Engineer: The target is S-ribosylhomocysteine lyase from Eubacteriales, and the binder is a 69-residue minibinder.

Target sequence: MERIASFCVDHTKLLPGMYLSRQDGPNGEIRTWDIRMKRPNQGQYLSSAAAHTLEHLFATYARNSKYSEGVVYVGPMGCLTGFYLLTTGLSDAEALDLVRSAFLWMASYEGEIPGASAVECGNYLLMDPIAARAEAAAMLPILNALDADHLRY

Starting binder: RHAKEYESPLDFVIYVTYDVVMEYDESEDEILQRTLDTIAENGLPHLSPAMLEVTKRLVKIFMKEKANQ

The two are predicted to dock like this:
Amino acid sequence: MERIASFCVDHTKLLPGMYLSRQDGPNGEIRTWDIRMKRPNQGQYLSSAAAHTLEHLFATYARNSKYSEGVVYVGPMGCLTGFYLLTTGLSDAEALDLVRSAFLWMASYEGEIPGASAVECGNYLLMDPIAARAEAAAMLPILNALDADHLRY
Amino acid sequence: RHAKEYESPLDFVIYVTYDVVMEYDESEDEILQRTLDTIAENGLPHLSPAMLEVTKRLVKIFMKEKANQ
Repeated sequence: MERIASFCVDHTKLLPGMYLSRQDGPNGEIRTWDIRMKRPNQGQYLSSAAAHTLEHLFATYARNSKYSEGVVYVGPMGCLTGFYLLTTGLSDAEALDLVRSAFLWMASYEGEIPGASAVECGNYLLMDPIAARAEAAAMLPILNALDADHLRY
Repeated sequence: RHAKEYESPLDFVIYVTYDVVMEYDESEDEILQRTLDTIAENGLPHLSPAMLEVTKRLVKIFMKEKANQ
């Protein structure tokens, strides 16, 4: 049985950070970013409510950013230890700037959660803006310490 | 390949879209429909609105890059 690419990363050594996970397309133009917020397999993970809140906020920020045309997808990982961001046409420095800026905004955002209504969302009651803000804030020192030239596993 | 073999629906959608775009020389609408049919036949019969939009976006991107090779 062929193992998928994510199973080939040594999760026992993975620290919170931002990593280029894979490239896809005829010219490798789709880049999948691993935005790891919790060490895997250490009993720490995002609550479902926090992850769902962050999903709405991060997607909203990214679509309204100066990088919006380069954003293909934002969403939480199934294991709830981080987020995937898919980009096209963004450099490593631009992708890092987007993620830093998004997390800075999410760490301070106190407004209504975008798309958090029964019409717009499949489970608008599954939200925790206080937890989401705390999780985003915890990520800031990690993101700020990163170097755009070393966003690899 | 079946959707269950991938870590996430996202990985599966990317793989199928790439394969269809590279295999067929058809219009964007035809490529999109073929991609959606293949996804549905191989384990994801109901894409969320978000995944549908990603699929449409990937078709456009991959077709543009294929044409620029």

Where do they meet?

Analyst: The site spans target strands carrying R22, D24, I30, V72, Y73, Y84 and L86, together with the loop from G25 to N27 and an N-terminal stretch including I4 and S6. The binder faces it mainly with helices 1 and 3. Every structure and outcome here is computed, not measured. Each mutant is compared with the incumbent, the best design so far.

Engineer: Any binding benefit from E7A?

Analyst: None; it's a predicted liability. Binder E7, in the loop before helix 1, rests against target I4 and S6 and hydrogen-bonds to S6. Alanine keeps only the I4 contact, probably because it is too short to reach further. The starting design remains the incumbent.

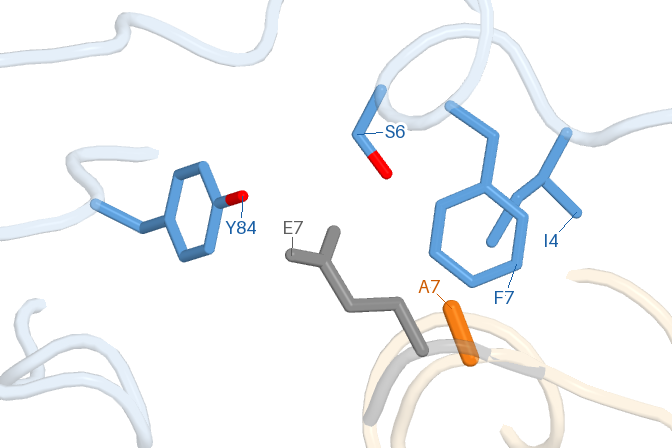
E7A, with the old side chain in gray, the new one in orange, and target I4, S6, F7 and Y84 in blue. In every panel, a dashed line is a polar contact in that particular model; a bond that most other predictions lack is treated as absent in the text.

Engineer: Does E5S reduce how well the binder holds onto the target?

Analyst: No, the modelled hold is about the same. The pose shifts, but glutamate and serine alike only graze target I4 from this loop position. The incumbent keeps E5.

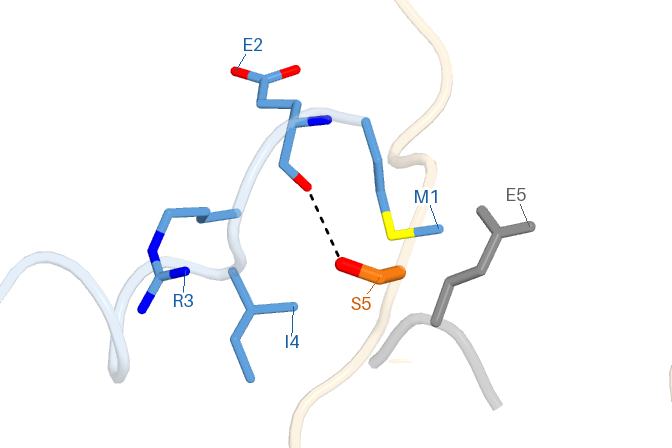
E5S beside target M1, E2, R3 and I4.

Engineer: Does Y15D make this binder stickier?

Analyst: Yes, far stickier in the prediction, and this mutant becomes the incumbent. On helix 1, the tyrosine has no lasting partner, whereas aspartate forms a salt bridge with target R22. That pairing appears to outweigh the nearby negative charge of target D24. Binder E7 and D11 also gain hydrogen bonds to target H11 and S6 respectively, and binder S8 meets target Y84, although some contacts near the binder's C-terminus drop away.

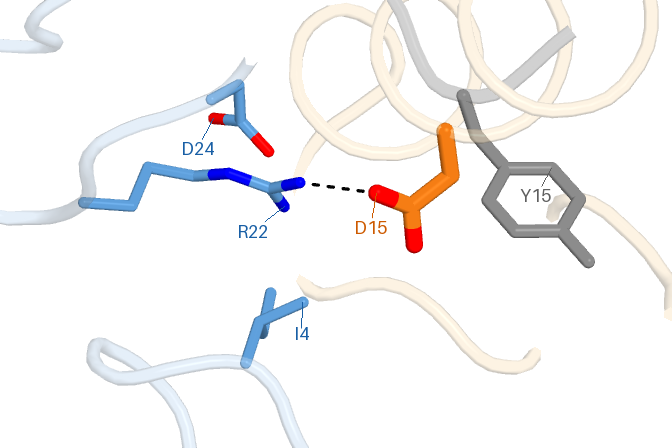
Y15D with target I4, R22 and D24.

Engineer: With E65K, would you call the result a stronger or weaker binder?

Analyst: Weaker, as modelled, so E65 stays. Both side chains lie against target P26 and E29 from helix 3. Lysine removes the like-charge pairing with E29, which would ordinarily help, so the contacts don't explain the loss.

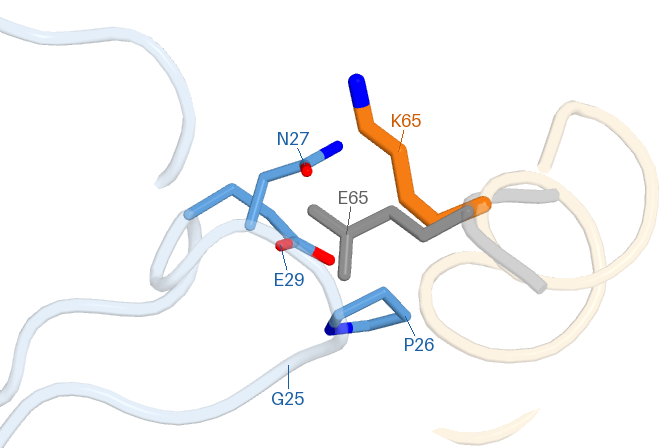
E65K near target G25, P26, N27 and E29.

Engineer: Say whether D15P raises binding.

Analyst: It doesn't; it lowers predicted binding sharply. The salt bridge to target R22 disappears, proline finds no steady partner, and the pose shifts. Proline also lacks the backbone NH used in helical hydrogen bonding, so it may disturb helix 1. D15 is retained.

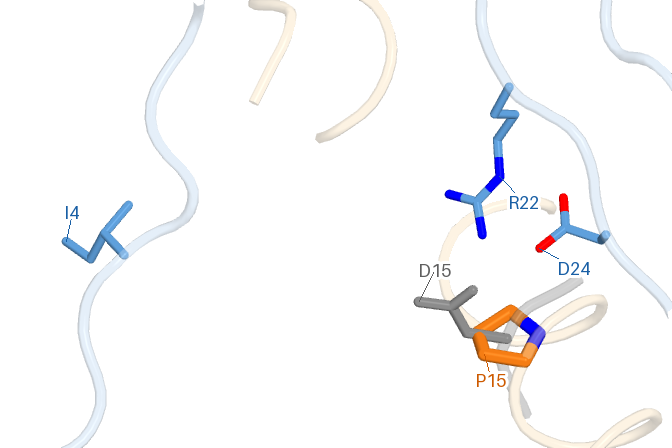
D15P with target I4, R22 and D24.

Engineer: Any binding benefit from E7V?

Analyst: No predicted benefit and no real harm, so E7 stays. Valine gives up the hydrogen bonds to target S6 and H11 but touches target I4 as well as F7. Its larger nonpolar surface may compensate where alanine's cannot, though the alanine mutant also lacks D15, which blurs the comparison.

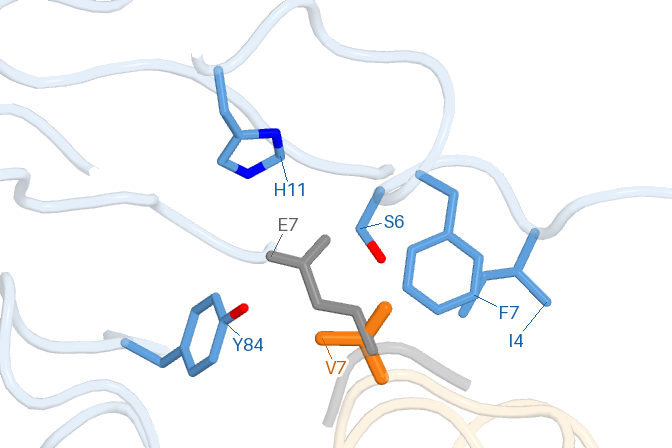
E7V among target I4, S6, F7, H11 and Y84.

Engineer: Does R57Q loosen the binder's hold?

Analyst: Yes, the computed hold is reduced. From helix 3, binder R57 hydrogen-bonds to the backbone of target E69 and V71 and leans on V72, while glutamine only brushes V72. Arginine's reach and hydrogen-bond donors seem worth its proximity to the positive target R63, and the incumbent keeps it.

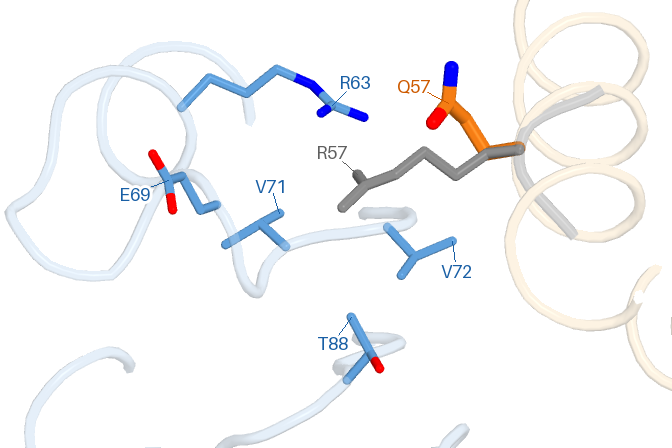
R57Q with target R63, E69, V71 and V72.

Engineer: Is the binder stickier with L58F?

Analyst: No, it is predicted to be much less sticky, and L58 stays. This helix 3 leucine sits against target I30. Phenylalanine reaches target V72 and L86 too, but binder S8 and L10 lose target Y84, and binder E7 loses its bond to target H11. The ring may wedge the binder out of its preferred seating.

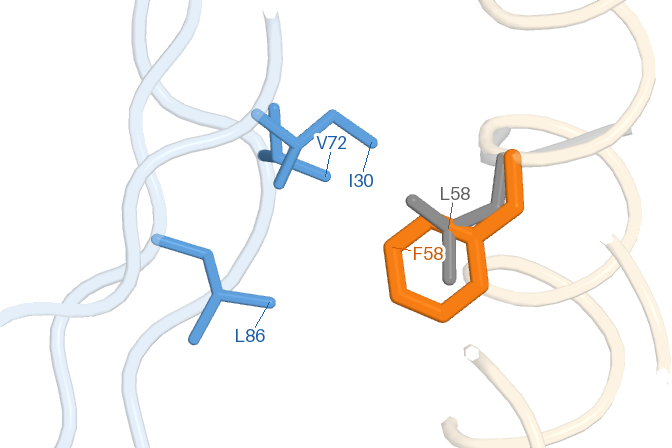
L58F against target I30, V72 and L86.

Engineer: Would R57W give a stronger or weaker binder?

Analyst: Far weaker, by prediction, so it is set aside. This mutant can't be placed reliably on the target, leaving no new contacts to interpret. Plausibly, a rigid indole cannot reproduce arginine's bonds to the target backbone, which glutamine also loses.

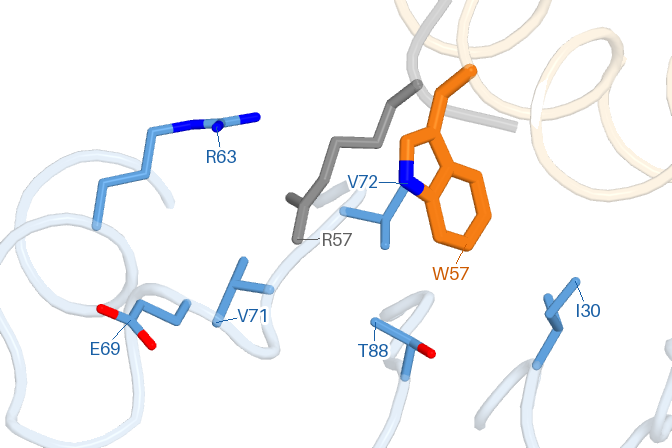
R57W with target I30, R63, E69, V71, V72 and T88.

Engineer: Say whether E5V raises binding.

Analyst: It doesn't; modelled binding falls, and E5 remains. In the incumbent, this glutamate only skims target F7, and valine makes no consistent contact. Nearby, binder E7 loses target F7 and H11, and binder S8 loses target Y84. Since serine is tolerated in the starting design, the cause may be valine's effect on loop shape more than the missing charge.

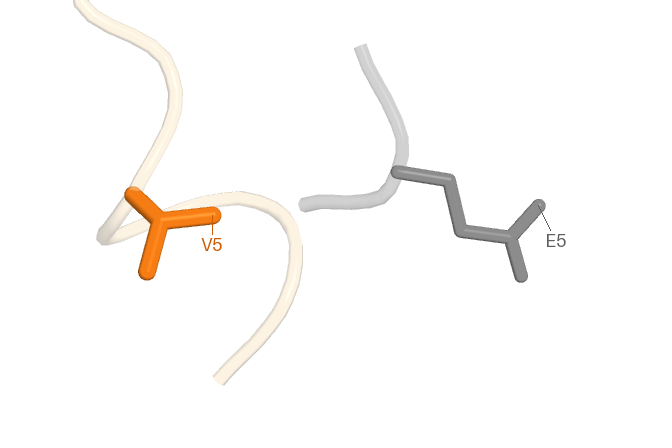
E5V, with the old binder laid onto the new pose and no target residue close enough to draw.

Engineer: Any binding benefit from V54A?

Analyst: Yes, a predicted benefit, and it joins Y15D in the incumbent. Alanine keeps valine's contacts with target V72 and Y73. Around it, binder A50 gains target Y73, and binder L58 gains target V72 and L86, suggesting that a smaller side chain lets helix 3 settle closer. The gain comes despite binder L10 losing target L86 and binder Q69 losing its bond to target N27.

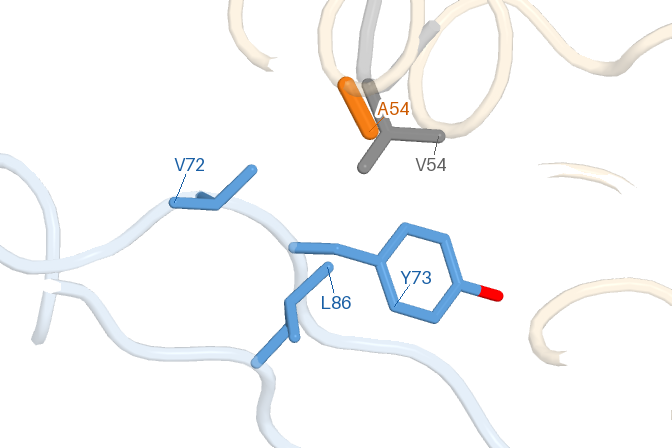
V54A facing target V72, Y73 and L86.

Engineer: Does M51K reduce the hold on the target?

Analyst: No, the expected hold is essentially unaffected. Methionine lies against target Y73 from helix 3, and lysine preserves that contact while adding a hydrogen bond to it. The cost of partly shielding a charge from water may cancel the bond's value. M51 stays.

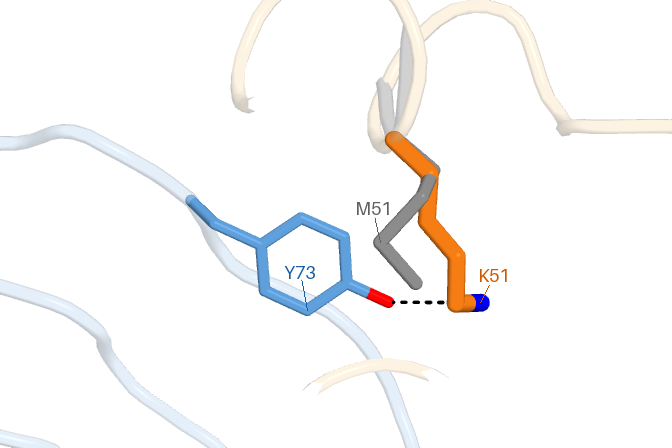
M51K beside target Y73.

Engineer: Does F62W make the binder stickier?

Analyst: Yes, stickier as modelled, and the substitution is carried forward. Tryptophan covers target D24, G25 and I30 just as phenylalanine does, and adds a hydrogen bond to target E29. An aromatic ring with an NH donor seems to suit this partly polar patch opposite helix 3, even though binder E65 loses touch with target P26.

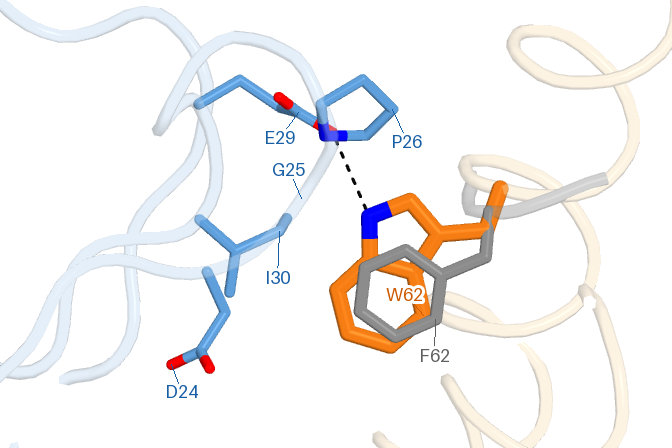
F62W with target D24, G25, P26, E29 and I30.

Engineer: Would you call the L10Y mutant stronger or weaker?

Analyst: Much weaker in the prediction, so L10 is kept. This helix 1 leucine touches both target Y73 and Y84, while tyrosine retains only Y84. Its longer, polar-tipped ring probably fits poorly there, and new contacts with target P26 and N27 elsewhere don't rescue it.

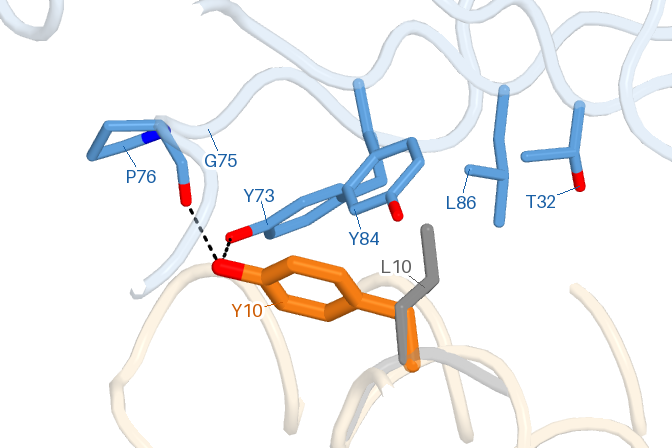
L10Y among target residues including Y73, Y84 and L86.

Engineer: Say whether A54K raises binding.

Analyst: It doesn't; computed binding drops steeply, and A54 stays. No trustworthy pose emerges for this mutant. Alanine sits against target V72 and Y73, so a long, charged side chain presumably has trouble fitting.

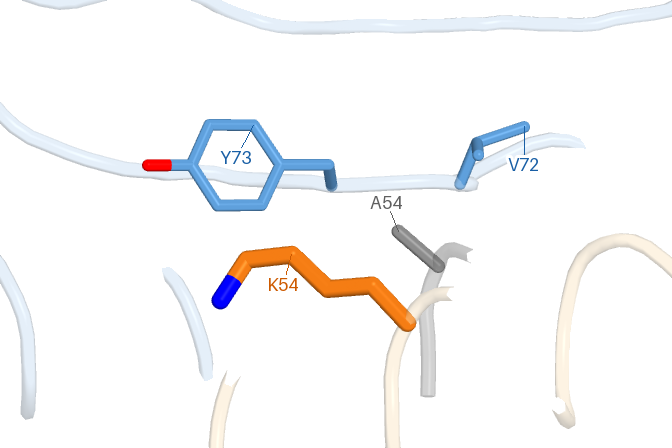
A54K with target V72 and Y73.

Engineer: Any binding benefit from A54F?

Analyst: None; it's a large predicted liability, and the incumbent stands. Phenylalanine keeps target V72 and Y73 and adds L86, but binder I14, A50 and L58 lose target L86, Y73 and V72 respectively. With alanine ahead of valine, lysine and phenylalanine, small size looks like the requirement here.

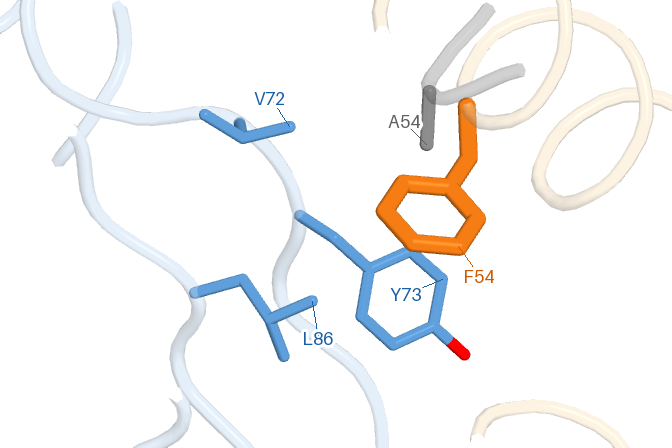
A54F facing target V72, Y73 and L86.

Engineer: Does D11E weaken the hold?

Analyst: No, the predicted hold is comparable, so D11 remains. Either acid hydrogen-bonds to target S6 from helix 1. Glutamate trades the salt bridge with target R22 for packing against R22 and I4, while binder Y18 picks up target M1 and P26. The exchange appears roughly even.

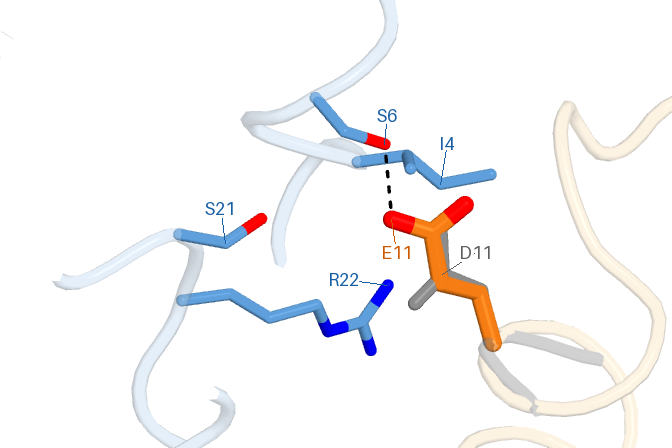
D11E near target I4, S6, S21 and R22.

Engineer: Does L58W make it stickier?

Analyst: No, far less sticky by prediction, and L58 is retained. Leucine fits against target I30 and V72, whereas the tryptophan mutant's placement is too uncertain to read. Together with the phenylalanine result, that suggests too little room for an aromatic ring.

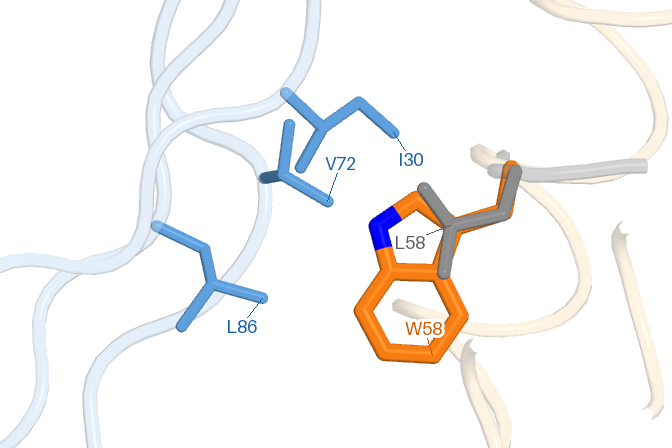
L58W with target I30, V72 and L86.

Engineer: Which design comes out best overall?

Analyst: The one carrying Y15D/V54A/F62W. It is predicted to bind far better than the start, and its interface is modelled with confidence.

Final binder: RHAKEYESPLDFVIDVTYDVVMEYDESEDEILQRTLDTIAENGLPHLSPAMLEATKRLVKIWMKEKANQ

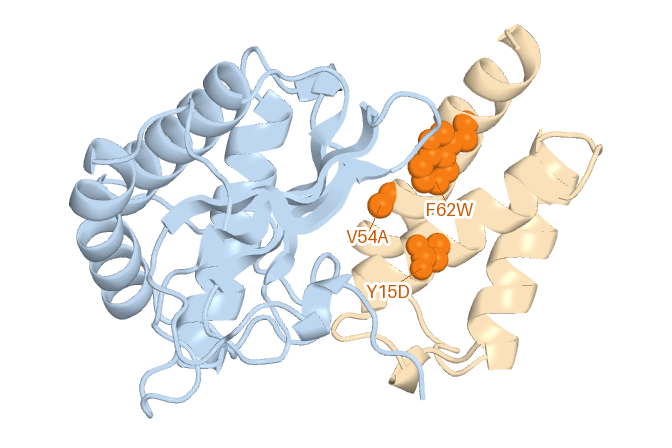
The whole final complex, with the target in pale blue, the binder in pale orange and the Y15D/V54A/F62W side chains as orange spheres.

Engineer: What does this target want from a binder?

Analyst: On helix 1, the predictions favor acidic side chains facing target R22. Binder D15 and D11 both form salt bridges with it, and position 11 also accepts glutamate. Beside them, binder L10 spans target Y73 and Y84, and binder I14 rests on target D24 and L86, though no mutant tests position 14. In the preceding loop, position 7 does about equally well with glutamate's hydrogen bonds or valine's packing.

On helix 3, they favor a small residue at 54 against target V72 and Y73, arginine at 57 to reach the target backbone, and leucine at 58 against target I30 and V72. Position 62 suits tryptophan, which combines packing with a hydrogen bond to target E29. Position 51 takes methionine or lysine.

They disfavor bulk at binder position 54, aromatic replacements at 10, 57 and 58, and proline at 15, all of which carry large predicted losses. Alanine at 7, valine at 5, glutamine at 57 and lysine at 65 also lower predicted binding. Phenylalanine at 54 or 58 touches more of the target yet fares far worse, so judge each side chain by what happens to the whole interface.